# Side-chain replacements in a minibinder against FliL

The target is the flagellar protein FliL from Methylothermaceae.

Target sequence: MRHAYRLSGWWLLALLVLAVPAWAGDDEEEGEKAAPEIEYLALQPKLIVNLAGRRHYLSADVQLMIKGKDNKERIQKHTPLIRHALIMLFSGLPPEQVADISQREQLREKALTEIRKLLDTYSDSDGLKDVFFTEFLVQ

Starting binder sequence: DEIKENFKKQFGMDPEELDKTLDEYDLDSIEYWLKSAKKLKKKFEKLAEELDDEEDKDYFYKNNIEPYEVLIEILKEKKKEKEENQ

Predicted starting complex, target first:
Amino acid sequence: MRHAYRLSGWWLLALLVLAVPAWAGDDEEEGEKAAPEIEYLALQPKLIVNLAGRRHYLSADVQLMIKGKDNKERIQKHTPLIRHALIMLFSGLPPEQVADISQREQLREKALTEIRKLLDTYSDSDGLKDVFFTEFLVQ
Amino acid sequence: DEIKENFKKQFGMDPEELDKTLDEYDLDSIEYWLKSAKKLKKKFEKLAEELDDEEDKDYFYKNNIEPYEVLIEILKEKKKEKEENQ
């Protein structure tokens, strides 16, 4: 005795599934709400910030790791305020503090906290996952 | 225009783009940013006073202070607009 009704049912469903995606050119991920993709927002141009003392500068390339394209678009419009917050955070810091690798990690965590706090004011902090410094040079 | 380029270097947008973006901000947010910008500009003015060389002072002004003067003017005008529409 065979389970023909199971095989018939599965074959019919398989054919239906293949026909629908092929003619639509979509799968459920494309046509339905999928998990938001990771997006990166570069704060361009690089940040140039004066440090303590004379002629000491921080040059930083900052990237925001954001979950979801809609969240990236909402956060991106705050770019000038985000840049202002980072300038506030770094301005006047001792160059030796900024050059220290362990202190750089603390500054990265502070940057994430300050940006998230700023975006919370506008209910736009959703999706901000992390901040990276892809260049971080003390001159 | 050098001022516009230096503004964009500092804030990532030109002044006109920023002005449009600020239409979506409420009055409290404009006032907060204005206060914060004025505080940082004062800090920059103190840093500039410590420079000896005139070329260094001019460079510092154009790249740090002047962009904040432009920002503060934009924020002041937007504050007025928000107050008139409230």

All structures and binding outcomes here are computer predictions, not measurements.

## Trial 1: L to Y at position 40

This replacement ranks far worse than the starting design. In the binder's third helix, L40 lies against target residues H84, I87 and M88. Tyrosine keeps M88 and reaches target S91, but gives up H84 and I87. Its long, rigid side chain probably fits this patch of target helix less well than leucine, which stays.

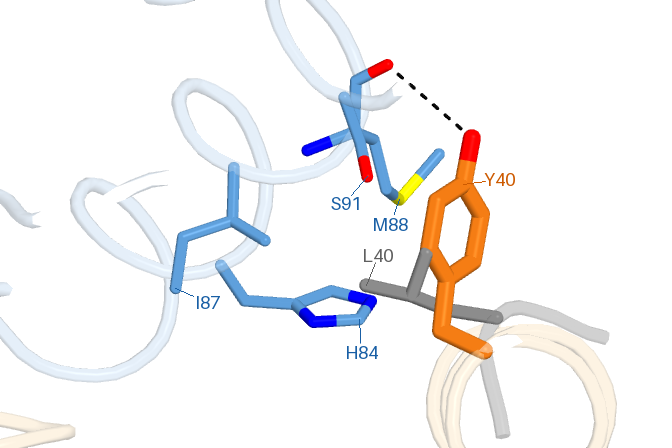
L to Y at position 40, with the old side chain in gray, the new one in orange, and target H84, I87, M88 and S91 in blue. The close-ups each come from a single predicted structure, whose polar contacts are dashed; only those that persist from model to model count as bonds in the text.

## Trial 2: S to D at position 36, E to K at position 50, N to H at position 64

Together, these are predicted to bind much more weakly. Binder S36, in helix 3, hydrogen-bonds to target H84, whereas aspartate touches that ring without the bond. In helix 4, the new H64 preserves the hydrogen bond to target N50 and also rests against it. Binder position 50 has no steady contact either way. Putting a charge where the serine hydroxyl sat is a plausible cause, but no replacement is isolated, and none is kept.

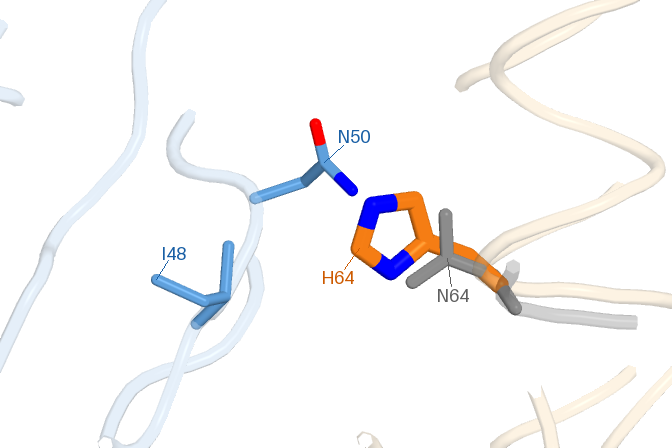
N to H at position 64, with target I48 and N50.

## Trial 3: F to D at position 11

Aspartate here ranks far worse than the start. F11, in the binder's first helix, covers target P80, while D11 only grazes target R83. Binder Y25 also loses contact with target Y122. Aromatic rings pair well with proline's nonpolar ring, and a short carboxylate is likely a poor substitute.

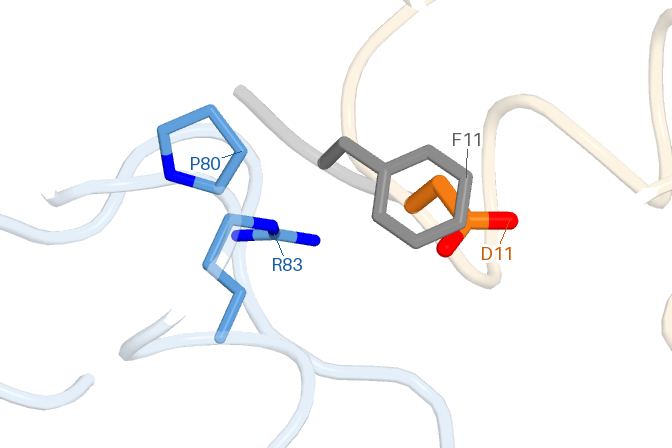
F to D at position 11, with target P80 and R83.

## Trial 4: G to D at position 12, L to Y at position 18, F to T at position 44

Predicted binding is much weaker, so the starting design stands. Before the change, binder G12 sits in a loop at the fringe of target Q44, P45 and R83. Binder L18, in helix 2, meets target P80, and binder F44, in helix 3, brushes target I87 and S91. The variant cannot be placed reliably on FliL, leaving no new contacts to show which replacement is responsible.

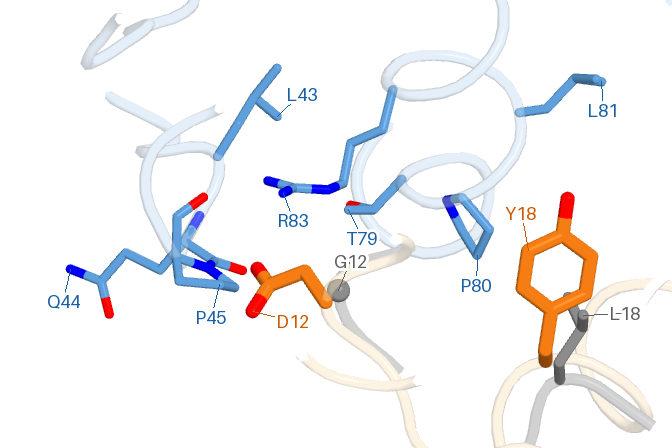
G to D at position 12 and L to Y at position 18, laid onto the earlier design's pose, with target L43, Q44, P45, T79, P80, L81 and R83.

## Trial 5: Q to N at position 10

The shorter amide ranks better and is carried forward in the best design so far. Like glutamine, N10 in helix 1 touches target I87 and hydrogen-bonds through its backbone to target R83. Elsewhere, binder L47 gains contact with target G92. Removing a methylene may let the binder settle a little differently, though the local contacts do not explain the gain.

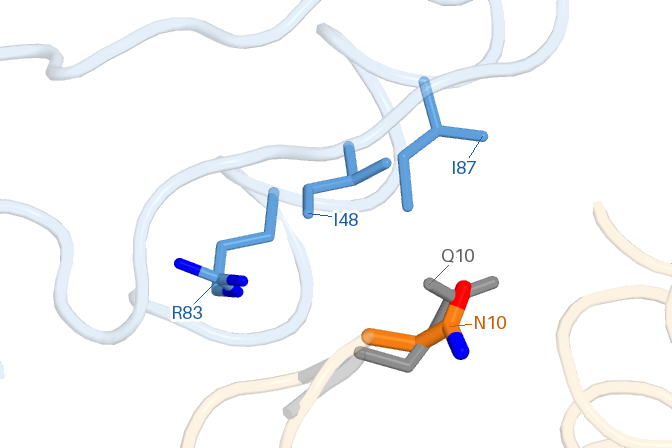
Q to N at position 10, with target I48, R83 and I87.

## Trial 6: G to N at position 12

Compared with the best design so far, this ranks far worse. The loop glycine only skims target Q44, P45 and R83, while asparagine leans on target T79. Meanwhile, binder L47 leaves target G92, and binder D56 loses a salt bridge to target R54. Glycine fits tight spaces and unusual backbone angles, so a side chain here may shift the binder enough to disturb distant contacts.

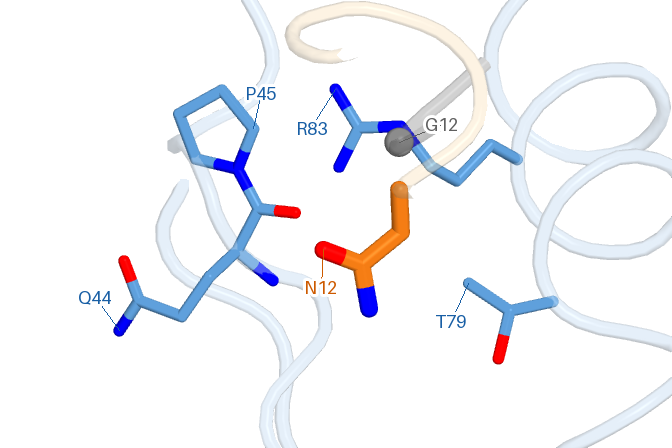
G to N at position 12, with target Q44, P45, T79 and R83.

## Trial 7: S to I at position 36

The isoleucine variant is predicted to bind far more weakly. Binder S36 nestles against target H84 and hydrogen-bonds to it, but with I36 no dependable bound arrangement emerges. Isoleucine is bulkier and has no hydroxyl. Together with the aspartate in trial 2, this suggests a need for a small, neutral hydrogen-bonding residue.

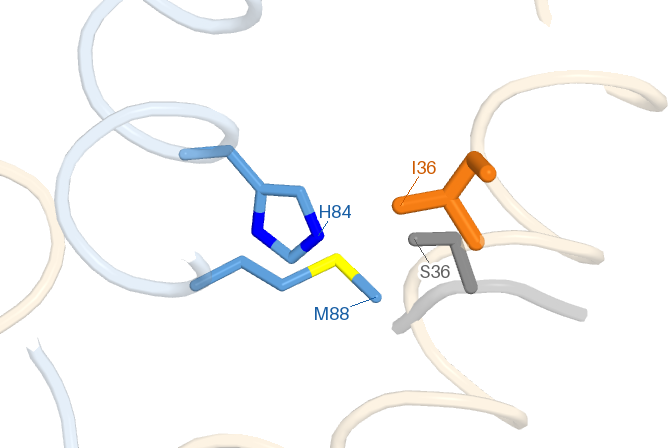
S to I at position 36, with target H84 and M88.

## Trial 8: W to F at position 33, F to L at position 60, Y to Q at position 68

This set ranks far worse and is dropped. In helix 3, F33 retains tryptophan's contacts with target P80, L81 and H84. In helix 4, L60 still meets target N50, but Q68 hardly reaches target H84, which Y68 both lay against and hydrogen-bonded to.

Elsewhere, binder N10 loses its backbone bond to target R83, and binder Y25 trades target H78 for a bond to the backbone of K77. Binder Y32 picks up target L118, and binder K43 bonds to the backbone of target M88. The loosened hold on H84 is a reasonable suspect, although position 60 could also contribute.

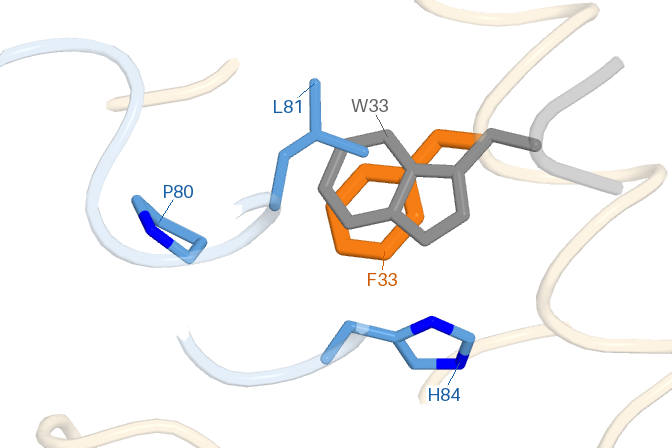
W to F at position 33, with target P80, L81 and H84.

## Trial 9: K to Y at position 9

Tyrosine makes predicted binding much weaker, and lysine stays. Either residue bonds to target R83 through the backbone of binder helix 1, and Y9 adds a contact with target I48. The contacts do not account for the drop, but they show that touching more of the target need not help.

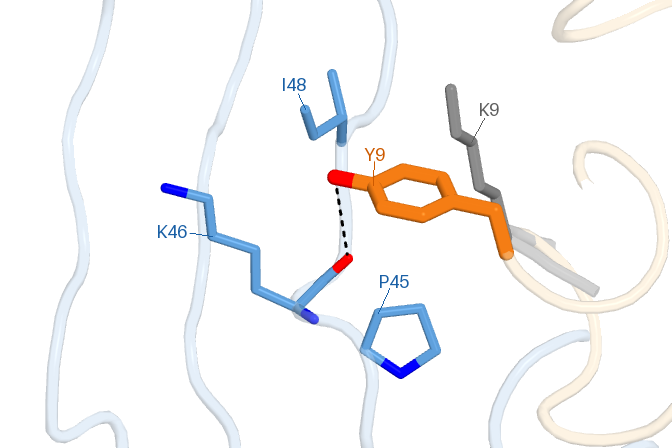
K to Y at position 9, with target P45, K46 and I48.

## Trial 10: L to I at position 18

The design ranks worse with this replacement. Both isomers reach from binder helix 2 to target P80, so no contact disappears. Isoleucine branches closer to the backbone and is less favorable in helices, which may make for a poorer fit. L18 is retained.

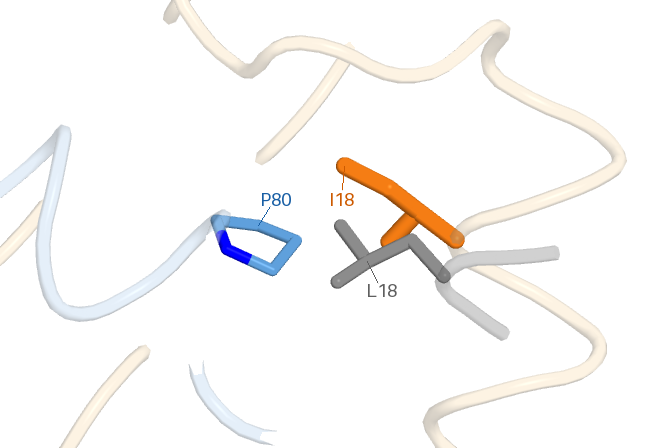
L to I at position 18, with target P80.

## Trial 11: L to R at position 40

Arginine ranks far worse than the leucine of the best design so far. It stays against target M88 and hydrogen-bonds to that residue's backbone, but abandons target H84 and I87. Binder F44 now meets I87, and binder D53 forms a salt bridge with target R54. These additions apparently cannot offset placing a long, charged side chain on a largely nonpolar patch.

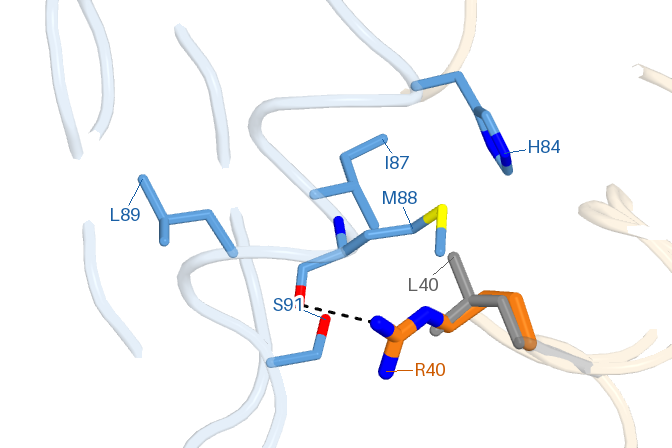
L to R at position 40, with target H84, I87, M88, L89 and S91.

## Trial 12: W to F at position 33

On its own, this replacement is predicted to bind more tightly, and it joins N10 in the best design so far. Phenylalanine covers target P80, L81 and H84, as tryptophan did. Neighboring binder Y32 gains contact with target L81. Binder Y25 bonds to the backbone of target K77, while losing its bond to target H78 and its contact with target Y122.

The smaller ring may leave its neighbors room to settle. The result also suggests that the drop in trial 8 came from position 60, position 68 or the combination.

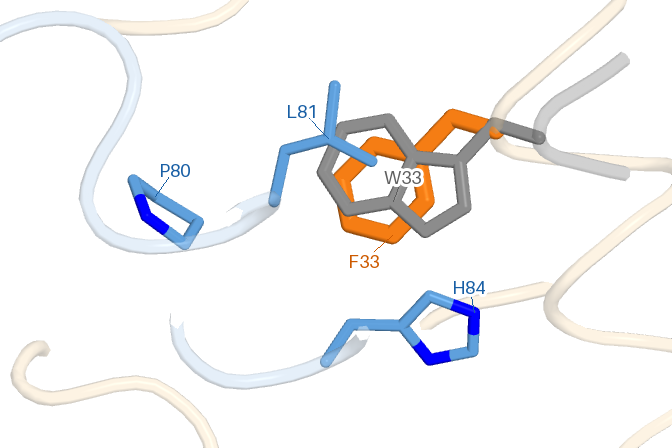
W to F at position 33, with target P80, L81 and H84.

## Trial 13: L to H at position 40

Histidine ranks far worse, and the best design so far is unchanged. H40 touches target H84, I87 and M88, just as leucine does. Binder F44 gains target I87, while binder S36 no longer sits snugly against H84. A polar ring may serve less well than leucine in this arrangement, but such modest contact changes hardly explain so large a drop.

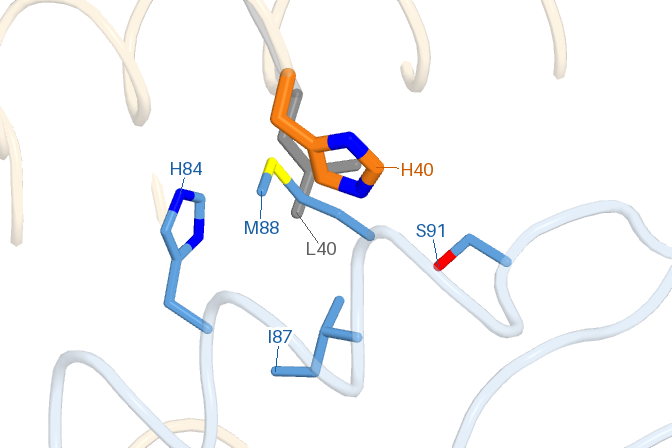
L to H at position 40, with target H84, I87, M88 and S91.

## Trial 14: K to A at position 9

Predicted binding is essentially unchanged, so K9 remains. Alanine makes the same hydrogen bond to target R83, as expected for a bond from the binder's backbone. The lysine side chain seems dispensable, although trial 9 suggests that the position does not accept a bulky ring.

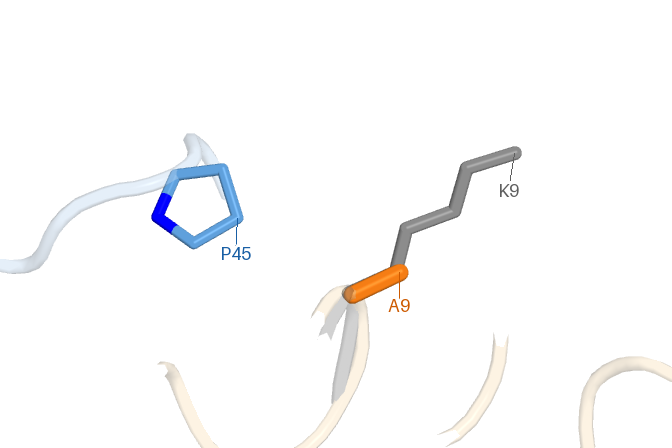
K to A at position 9, with target P45.

## Trial 15: S to A at position 29, L to H at position 40, L to M at position 47

This combination ranks better, and all three helix 3 replacements are carried forward. A29 keeps serine's contact with target Y122, which binder D28 now touches too. H40 holds on to target I87 and M88, leaves H84, and hydrogen-bonds to target S91. Where L47 only brushed target G92, the longer, flexible M47 lies against both G92 and target N50.

Histidine alone ranked far worse in trial 13, where it lacked the S91 bond. Perhaps helix-favoring alanine and the reach of methionine seat the helix so that the polar ring finds a partner. Neither is tested alone, so the credit belongs to the set.

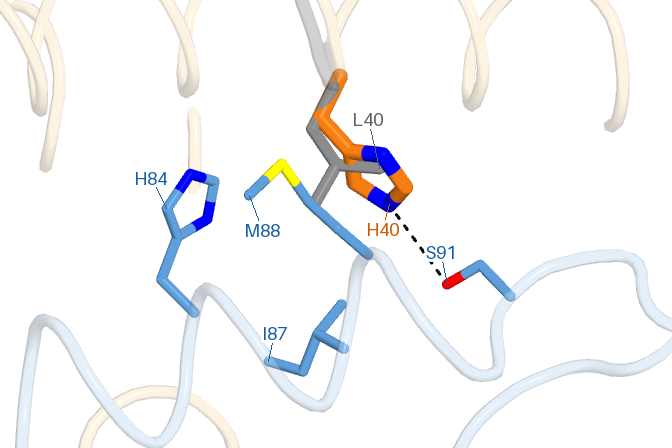
L to H at position 40, with target H84, I87, M88 and S91.

## Trial 16: Y to E at position 32, A to S at position 37, F to I at position 60

The variant is predicted to bind more weakly and is not kept. In helix 3, binder Y32 spans target L81, L118 and Y122, whereas glutamate makes no lasting contact. Position 37 only skims target H84 before and after, and I60 largely loses phenylalanine's contact with target N50.

Binder Y25 also loses its bond to the backbone of target K77, and binder D28 and F33 part from target Y122 and P80, respectively. Uncovering the nonpolar patch beneath Y32 probably contributes, but that cannot be separated from the other replacements.

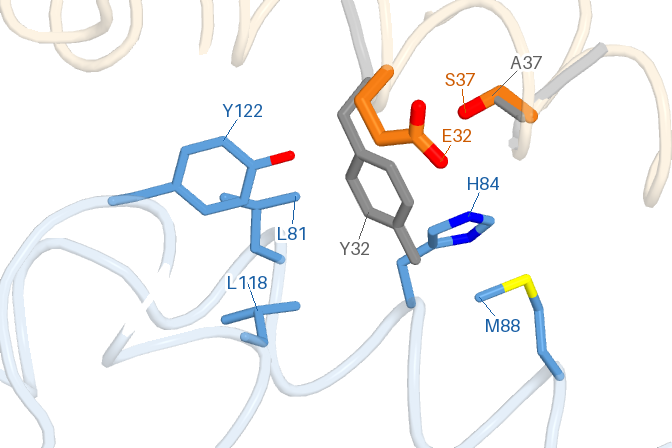
Y to E at position 32 and A to S at position 37, with target L81, H84, M88, L118 and Y122.

## Trial 17: F to Y at position 33, K to G at position 43, F to M at position 60

These replacements rank far worse than the best design so far. Beforehand, binder F33 covers target P80, L81 and H84, binder K43 bonds to the backbone of target S91, and binder F60 rests on target N50. The variant has no trustworthy modelled position, so its contacts are unknown. The added hydroxyl might crowd the interface, glycine might loosen helix 3, or methionine might substitute poorly for a flat ring.

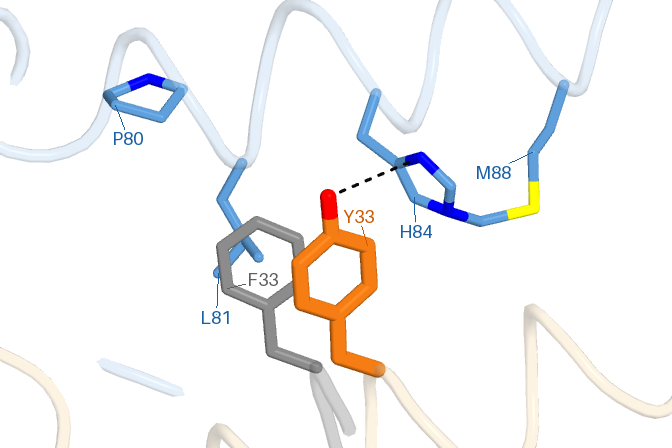
F to Y at position 33, with target P80, L81, H84 and M88.

## The final design

The overall best is the design from trial 15, which ranks far better than the start and has a confidently predicted interface. It carries Q to N at position 10, S to A at position 29, W to F at position 33, L to H at position 40 and L to M at position 47.

Final binder sequence: DEIKENFKKNFGMDPEELDKTLDEYDLDAIEYFLKSAKKHKKKFEKMAEELDDEEDKDYFYKNNIEPYEVLIEILKEKKKEKEENQ

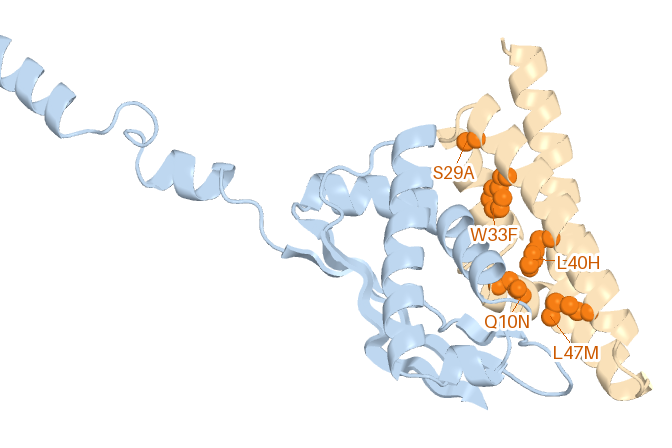
The whole final complex, with the target in pale blue, the binder in pale orange and the side chains that differ from the start as orange spheres.

## What FliL wants from a binder

The predictions favor a binder whose third helix follows the target from P80 to G92. Aromatic side chains suit one end, with binder Y32 over target L81, L118 and Y122, and phenylalanine preferred to tryptophan at position 33. Target H84 hydrogen-bonds with binder S36 and Y68, and the predictions favor keeping both the small serine and the tyrosine. Facing target I87 and M88, position 40 suits leucine, or histidine when accompanied by A29 and M47.

On the flanks, the favored design has the short amide N10 by target R83 and I87, glycine in the loop at position 12, and L18 against target P80. Binder M47, F60 and N64 gather around target N50, and binder K43 bonds to the backbone of target S91. The binder's acidic E24 pairs with target K77, and its D56 with target R54 and R55, though neither acid is varied here.

The predictions argue against tyrosine at position 9, aspartate at 11, asparagine at 12, isoleucine at 18 or 36, and tyrosine, arginine or unaccompanied histidine at 40. Removing the rings at positions 32, 60 or 68 also looks unfavorable, although that evidence comes only from combined replacements.